# Shaping a minibinder interface against an Anaerococcus toxin

The starting design was a 90-residue minibinder with four helices. It lay mainly with its first and fourth helices against the strands and loops of its target, the toxin component of a putative toxin-antitoxin system from Anaerococcus. Nothing here was measured: the structures were predicted, and every binding outcome was inferred from them.

Target sequence, possibly one domain of the protein: MNKRDIDVIVNKLIKKAGSNDLKDIISYLDIKIKKYDGKSFYLKNKNNKYIYLDINTPEEKQDFALAHELGHSILHNSEIGQSFIYRVKSQQIENEANYFAFKILGKEIDPTYNFTINQYANMLNVNEEVIEYVVEG

Starting binder: SMTLEQLIPLLKKYGDPEDSAVQELILKLKMFMQGYEPDIEDMEEIKELMEKLVEKFEDKDSFNELLFLVLEQFVDDFELFIEELKELQQ

The two are predicted to dock like this:
Amino acid sequence: MNKRDIDVIVNKLIKKAGSNDLKDIISYLDIKIKKYDGKSFYLKNKNNKYIYLDINTPEEKQDFALAHELGHSILHNSEIGQSFIYRVKSQQIENEANYFAFKILGKEIDPTYNFTINQYANMLNVNEEVIEYVVEG
Amino acid sequence: SMTLEQLIPLLKKYGDPEDSAVQELILKLKMFMQGYEPDIEDMEEIKELMEKLVEKFEDKDSFNELLFLVLEQFVDDFELFIEELKELQQ
């Protein structure tokens, strides 16, 4: 899935939810947010949808972590049944979720600042690899 | 989505370390993660171990509800995948 496809998906989701606020979008999708001690993930169990957020995530990074898992729920929900994805996650799958999170949070790279990747990452409260993917050709 | 790689830490943290089904499931998942290509029988064995643990949840104070929900979902996913493999093999 390319970045343009993700842009379309994000814009349609915001329109359908009637809000660009992350918590409103998650509520619109009937996804429950829970915290636990471990790496964050999205879980669908029967008709119940959950995002389990790593309790150790710093407060300033919690919105991005939440948007990242929401990205998985929207973009990566339907591979050969969900069973095949459970062996190894690809960097591309993570890149797509990071891009989704970047866009749904309304983040932008302003090139007029002429910042380094590190400086953009700090300013936008994301990891450097997120900036690297967003700016990649 | 949770991967099988992520299930191993949950089993270690919330599973009963003295339960042979927990021990055996962790071992089989590690072999799967090392690139061993499981056949239908291997997938059935993993599913059966997960089903056994799901069945035990109701009577275990130490069994975490999160682990239960995760195992229950993996059982459903494995059942679907096993059926797909059987269709390919006839």

On the binder's fourth helix, Leu66, Leu69 and Val70 covered a largely aromatic patch formed by target Tyr36, Phe41, Leu43, Tyr50 and Tyr52. Beside them, binder Glu72 met target Asn45 and Lys46. The far end of that helix, along with several other parts of the binder, touched a target loop running from Ile80 to Lys89.

Each mutant was made from the best design so far, called the parent, and compared with it. All mutations were in the binder.

## The fourth helix and its neighbours

The first mutant was Leu10His/Met33Ala/Leu69Gln/Glu72Arg. In the parent, Leu10 rested on target Tyr36, Met33 on target Arg87, and Leu69 on target Asn45 and Tyr50. Glu72 made a hydrogen bond to target Asn45 and a salt bridge to Lys46. Predicted binding was greatly reduced. The mutant could not be placed reliably on the target, so its contacts were unknown, but arginine beside a lysine may have turned attraction into repulsion.

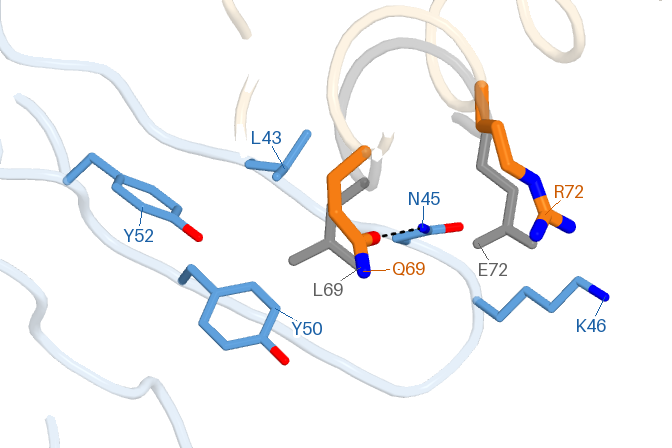
Leu69Gln and Glu72Arg near target Asn45, Lys46 and Tyr50, with old side chains in gray, new ones in orange and target residues in blue. Each close-up shows one of several predicted models, with close polar atoms joined by dashes; the text counts only contacts that most of the models share.

Phe32Leu/Leu69Phe/Glu72Arg/Glu84Trp changed the same pair on the fourth helix, plus Phe32, which lay against target Arg87, and Glu84, which touched target Ile80. Computed binding went down sharply. Again no dependable binding arrangement emerged. Position 69 had stayed hydrophobic this time, which made the shared charge reversal a suspect, although the bulky new rings could also have interfered.

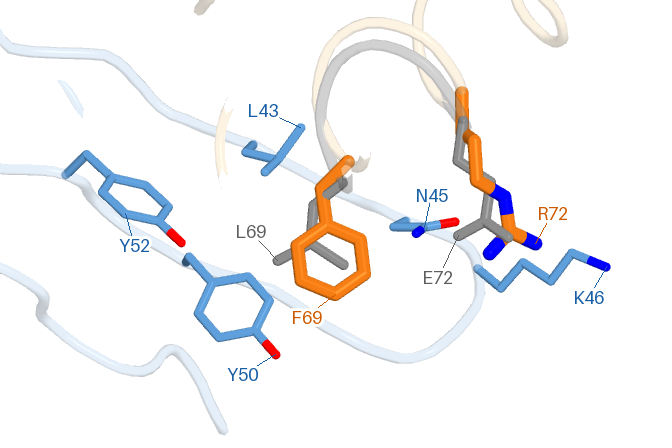
Leu69Phe and Glu72Arg beside target Asn45, Lys46, Tyr50 and Tyr52.

In Leu69Lys/Glu72Phe/Asp77Glu/Leu80Ile, that pair changed along with Asp77, which hydrogen-bonded to target Tyr86, and Leu80, which had no lasting partner. This was expected to be a much weaker binder. Its position on the target was uncertain. Removing an acid and adding a lysine near target Lys46 plausibly spoiled the local charge match.

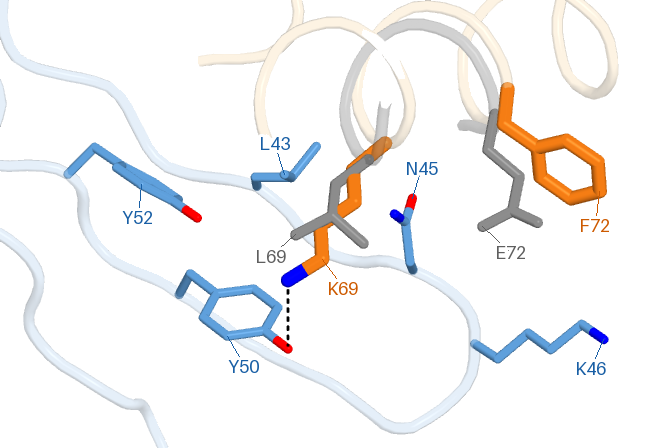
Leu69Lys and Glu72Phe with target Leu43, Asn45, Lys46 and Tyr50.

Tyr36Gln/Glu72Arg/Phe81Leu/Glu84Asn left Leu69 alone. The backbone of the binder's Tyr36 had hydrogen-bonded to target Arg87, while Phe81 and Glu84 had leaned on target Ser83 and Ile80, respectively. Predicted affinity was far lower, once more without a reliable placement. Replacing Glu72 was the feature common to the mutants so far, suggesting that its bonds to target Asn45 and Lys46 mattered.

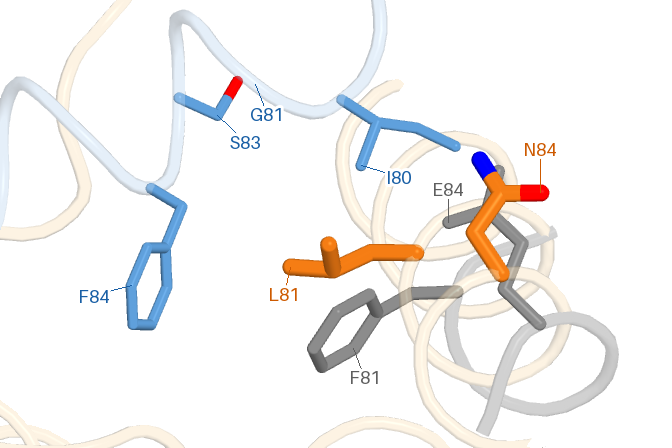
Phe81Leu and Glu84Asn beside target Ile80, Gly81, Ser83 and Phe84.

## The target loops around Lys39 and Tyr86

Gln6His/Phe74Met altered Gln6, which only grazed target Lys39, Ser40 and Phe41, and Phe74, which sat against target Tyr86. Predicted binding was improved, and this mutant became the parent. His6 settled against target Lys39 and Phe41 and hydrogen-bonded to the backbone of Ser40, whereas Met74 found no consistent partner.

The binder also shifted. Its Glu5 paired with target Lys39, its Pro38 reached target Tyr86 and its Phe78 reached target Ile85. Meanwhile, binder Lys13 lost a hydrogen bond to target Asp37, and Met33 left target Arg87. Histidine's ability to both pack and hydrogen-bond offered a likely explanation, but either mutation could have driven the shift.

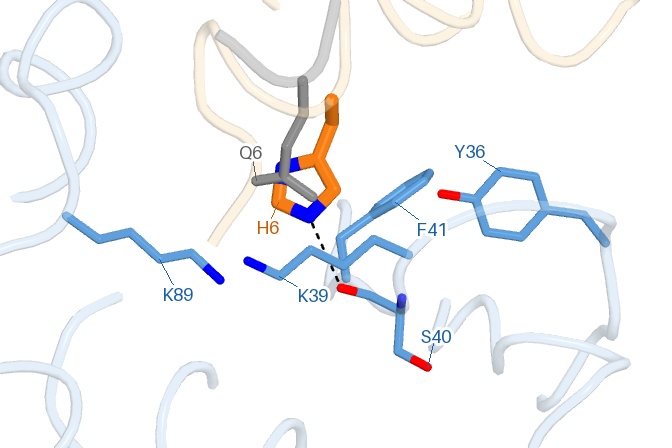
Gln6His next to target Lys39, Ser40 and Phe41.

Next came Phe78Ile/Glu84Ser, replacing the ring that touched target Ile85 and an acid that now just brushed target Ile80. Predicted binding was essentially unchanged, so the parent was kept. Neither new residue held a contact, though binder Met43 met target Phe84. Either the old contacts contributed little or the new one made up for them.

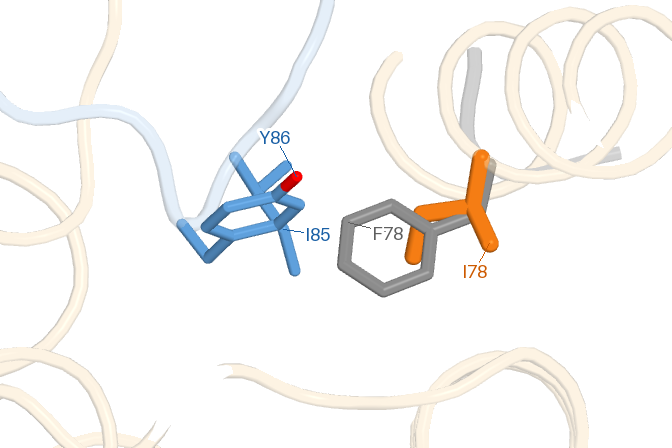
Phe78Ile near target Ile85 and Tyr86.

## Charged and polar edges of the aromatic patch

Met2Phe/Leu66Ile/Glu72Lys/Asp77Asn spanned the interface. Met2 had touched target Phe41, and Leu66 target Tyr36, Phe41 and Tyr52. Glu72 still held target Asn45 and Lys46, while Asp77 skimmed target Ile85. Computed binding fell a long way. Phe2 and Ile66 kept the same aromatic partners, but Lys72 made no stable contact. The backbone bond from binder Leu69 to target Asn45 also disappeared, as did Phe78's contact with target Ile85. The charge reversal seemed the likeliest cause.

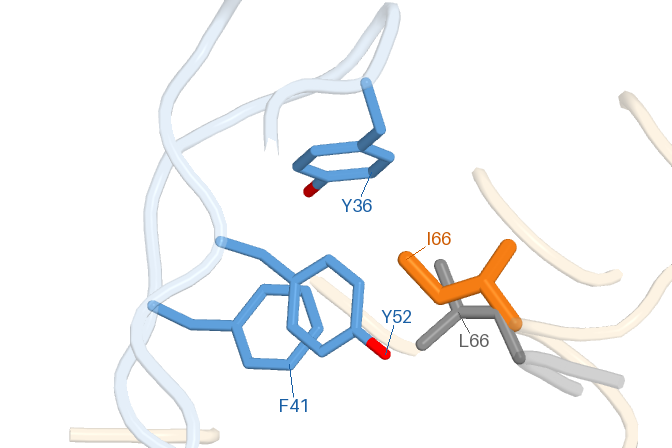
Leu66Ile among target Tyr36, Phe41 and Tyr52.

Glu5Asp/Glu72Phe changed the acids that formed salt bridges with target Lys39 and Lys46, respectively. Together, the mutations were expected to hurt badly. Asp5 preserved its bridge, but Phe72 hardly reached target Asn45, and binder Leu69 again lost its backbone bond there. Since phenylalanine is neutral, this suggested that losing the glutamate's polar contacts was costly even without charge repulsion.

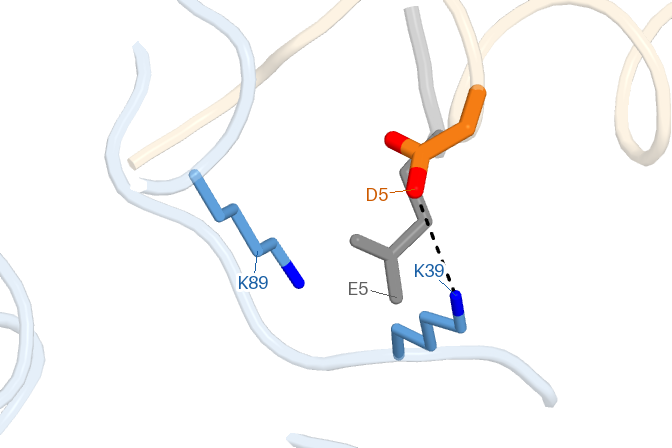
Glu5Asp with target Lys39 and Lys89.

Gln73Asn/Phe81Ala shortened Gln73, which lay on target Leu43 and Lys44, and Phe81, which by now lay on target Tyr86. Predicted affinity was lower. Asn73 still touched target Leu43 and added a hydrogen bond to the backbone of Lys44, while Ala81 met target Gly81. The binder moved, exchanging contacts with target Ile85 and Tyr86 for others with Ile80 and Phe84. Losing the large ring may have outweighed the new bond.

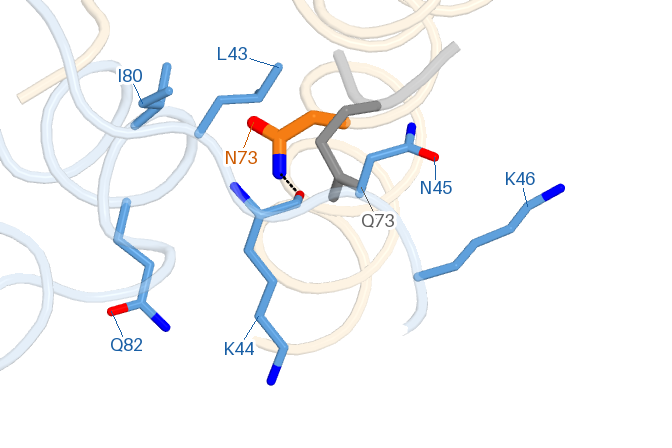
Gln73Asn beside target Leu43, Lys44 and Asn45.

Met33Asp/Leu69Asn/Glu72Leu/Glu84Gln returned to the pair facing target Asn45, Lys46 and Tyr50. Met33 and Glu84 had made only glancing contact with target Val88 and Ile80, respectively. The result was a large drop in computed binding. Asn69 and Leu72 sat only loosely against the target, and the salt bridge to its Lys46 was gone. New contacts with target Phe84 and Lys44 apparently could not compensate.

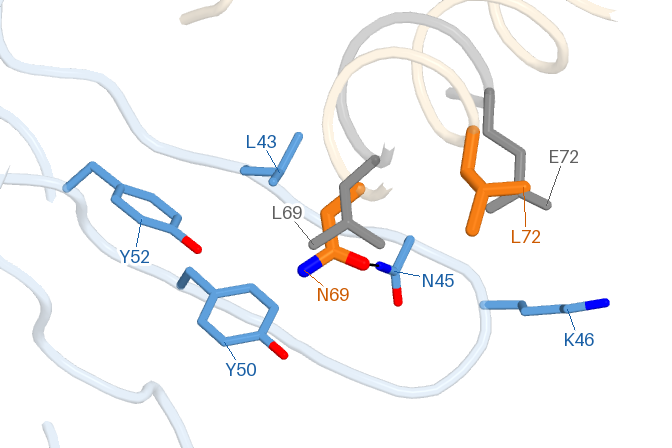
Leu69Asn and Glu72Leu facing target Asn45, Lys46, Tyr50 and Tyr52.

Met2Ile/Leu4Lys/Glu5Lys/Asp77Gln mostly affected the start of the chain. Met2 had rested on target Phe41, Leu4 on target Ile85 and Tyr86, and Glu5 had paired with target Lys39; Asp77 had scarcely met target Ile85. Predicted binding was reduced. Ile2 stayed on target Phe41, Lys4 moved to target Phe84 and Gln77 reached target Ile80, but Lys5 had no partner. Binder Glu72 also lost its bridge to target Lys46. Extra positive charge probably suited this lysine-rich surface poorly.

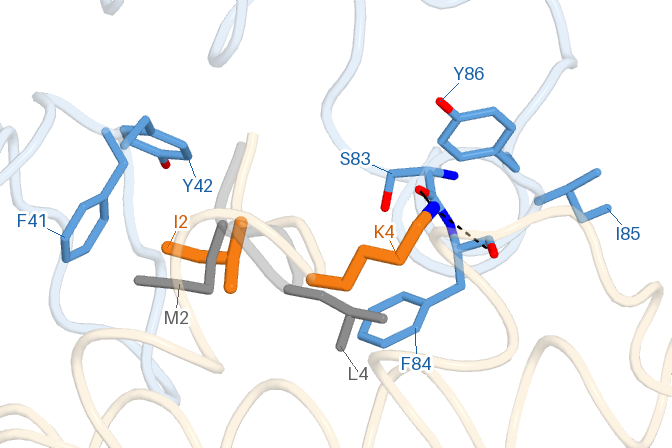
Met2Ile and Leu4Lys near target Phe41, Phe84, Ile85 and Tyr86.

## Across the target's strands

Leu66Met/Gln73Ala replaced the leucine amid target Tyr36, Phe41 and Tyr52 and the glutamine over target Leu43 and Lys44. Computed binding went up, and both mutations were carried forward. Met66 kept the same aromatic neighbours, Ala73 touched target Asn45, and binder Val70 gained contact with target Leu43. A flexible methionine and a small, helix-favoring alanine may have let the helix fit more snugly, though their effects could not be separated.

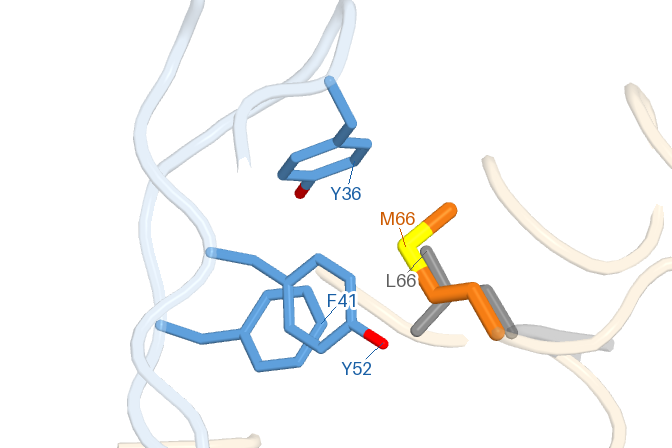
Leu66Met among target Tyr36, Phe41 and Tyr52.

Leu10Ala/Lys13Arg/Leu69Ile/Leu80Val followed. Leu10 had touched target Tyr36, Lys13 had paired with target Asp37, and Leu69 had lain on target Tyr50 with its backbone bonded to Asn45. Leu80 had no regular contact. The mutant was expected to be a weaker binder. Arg13 kept the salt bridge and added a hydrogen bond, but Ala10 no longer reached target Tyr36, and Ile69 packed without the backbone bond. Those losses may have outweighed the polar contacts gained.

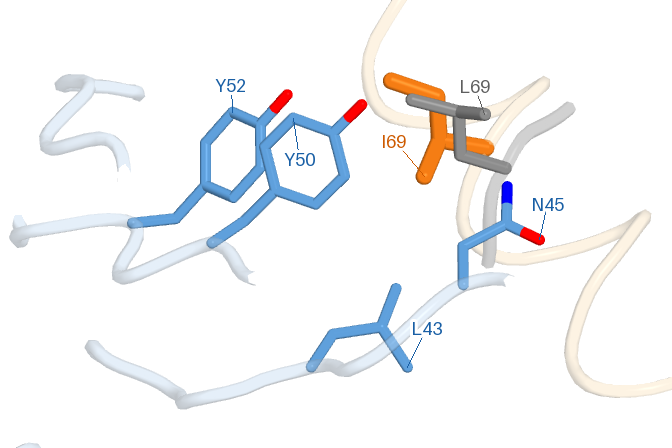
Leu69Ile with target Leu43, Asn45, Tyr50 and Tyr52.

Leu10Ile/Phe32Tyr/Leu69Asn/Leu88Met also changed the leucines on target Tyr36 and Tyr50, along with Phe32 and Leu88, which had no persistent contacts in this parent. Predicted affinity was higher, making this the new parent. Ile10 touched both target Tyr36 and Phe41. Asn69 hydrogen-bonded to target Asn45 and Tyr52 while staying against Tyr50, and Tyr32 and Met88 remained unengaged.

Leu69Asn had earlier appeared in a much weaker predicted binder that lacked Glu72. Here Glu72 was present and nestled against target Asn45 and Lys46, so the asparagine may have needed that neighbour to hold it in bonding position.

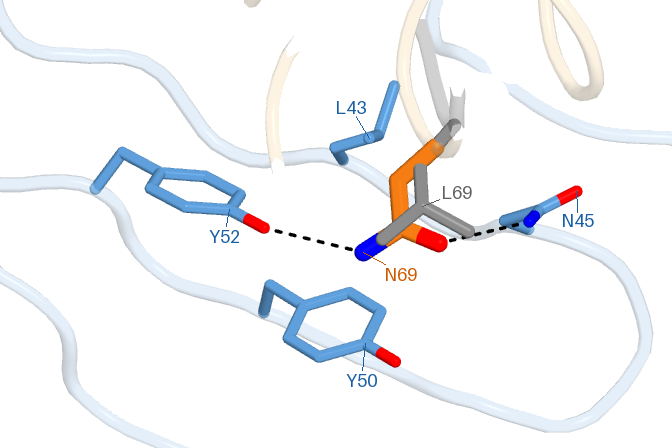
Leu69Asn with target Leu43, Asn45, Tyr50 and Tyr52.

## The flanks of the first and fourth helices

His6Asp/Met74Trp exchanged the histidine on target Lys39, Ser40 and Phe41, and the methionine that had come to rest on target Phe84. Computed binding stayed about level, and the parent was retained. Asp6 formed salt bridges with target Lys39 and Lys89, while Trp74 lay against target Ser83. Charge pairing seemed able to stand in for histidine's contacts, although opposing effects of the two mutations were also possible.

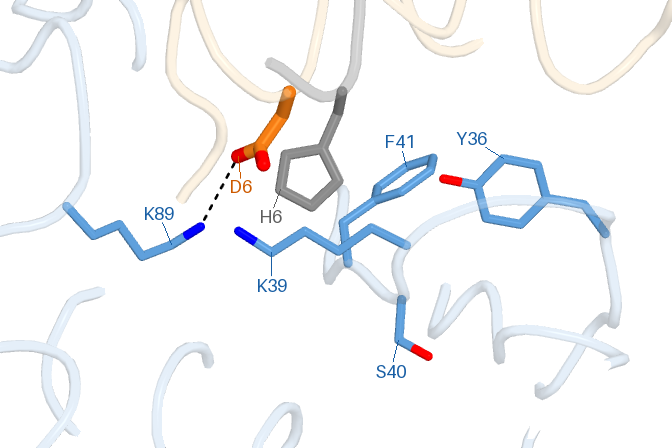
His6Asp near target Lys39, Ser40, Phe41 and Lys89.

In Tyr14Arg/Met43Phe/Glu65Ile/Leu80Lys, the original Tyr14 had leaned on target Tyr36 and Leu80 on target Ile80. Glu65 had brushed target Lys34, and Met43 had no fixed partner. Predicted binding was severely reduced. None of the new side chains engaged the target consistently. Binder Leu4 also left target Phe84, and Asn69 lost its bond to target Tyr52. Putting charges in place of packing residues on both flanks probably loosened the wider interface.

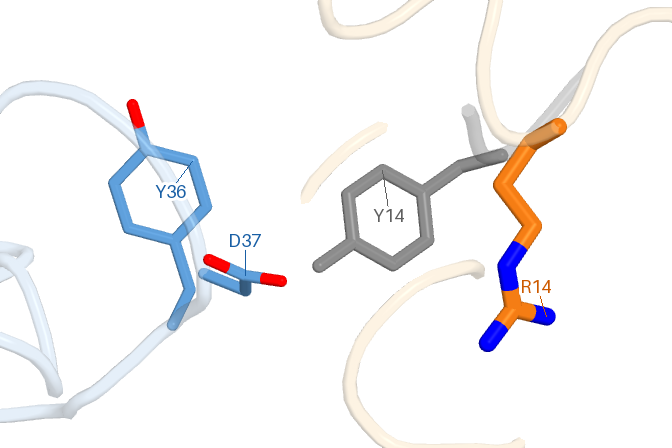
Tyr14Arg beside target Tyr36 and Asp37.

## What the target wants from a binder

The best design was Gln6His/Leu10Ile/Phe32Tyr/Leu66Met/Leu69Asn/Gln73Ala/Phe74Met/Leu88Met. Its predicted binding was far better than that of the starting design, and its interface was modelled with confidence.

Final binder: SMTLEHLIPILKKYGDPEDSAVQELILKLKMYMQGYEPDIEDMEEIKELMEKLVEKFEDKDSFNEMLFNVLEAMVDDFELFIEELKEMQQ

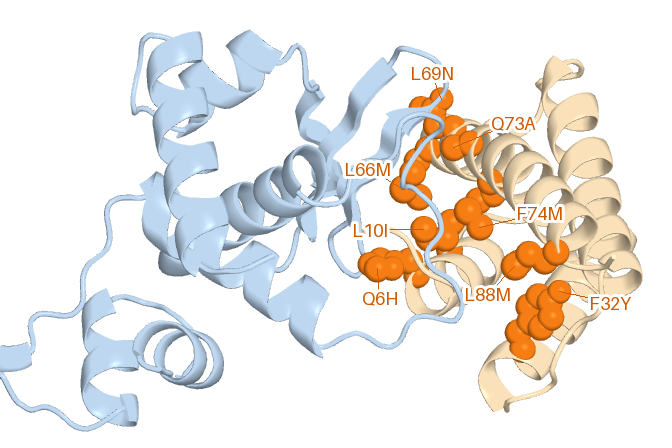
The whole final complex, with the target in pale blue, the binder in pale orange and side chains that differ from the start as orange spheres.

Most consistently, the predictions favored glutamate at binder position 72, facing target Asn45 and Lys46. It was never mutated alone, but every mutant with arginine, lysine, phenylalanine or leucine there had far lower predicted affinity. In the final design it hydrogen-bonded to target Asn45, while binder Asp76 supplied the salt bridge to Lys46. Other charges were matched too: binder Glu5 with target Lys39, binder Lys13 with target Asp37, and binder Glu37 with target Arg87.

Over target Tyr36, Phe41 and Tyr52, the predictions favored substantial hydrophobic or aromatic side chains, provided by binder Met2, Ile10, Tyr14, Met66 and Val70. Binder Leu4, Met74, Phe78 and Leu80 similarly covered the target loop bearing Ile80, Phe84 and Tyr86. The favored combinations also had a small alanine at binder position 73, a hydrogen-bonding asparagine at 69 with Glu72 beside it, and histidine at 6, where aspartate did about as well when paired with Trp74.

The predictions disfavored combinations that removed Glu72, put positive charges at binder positions 4, 5, 14 or 80, or cut the packing side chains at 10 or 81 down to alanine. Because mutations always came in groups, each of these single-position preferences remained an inference.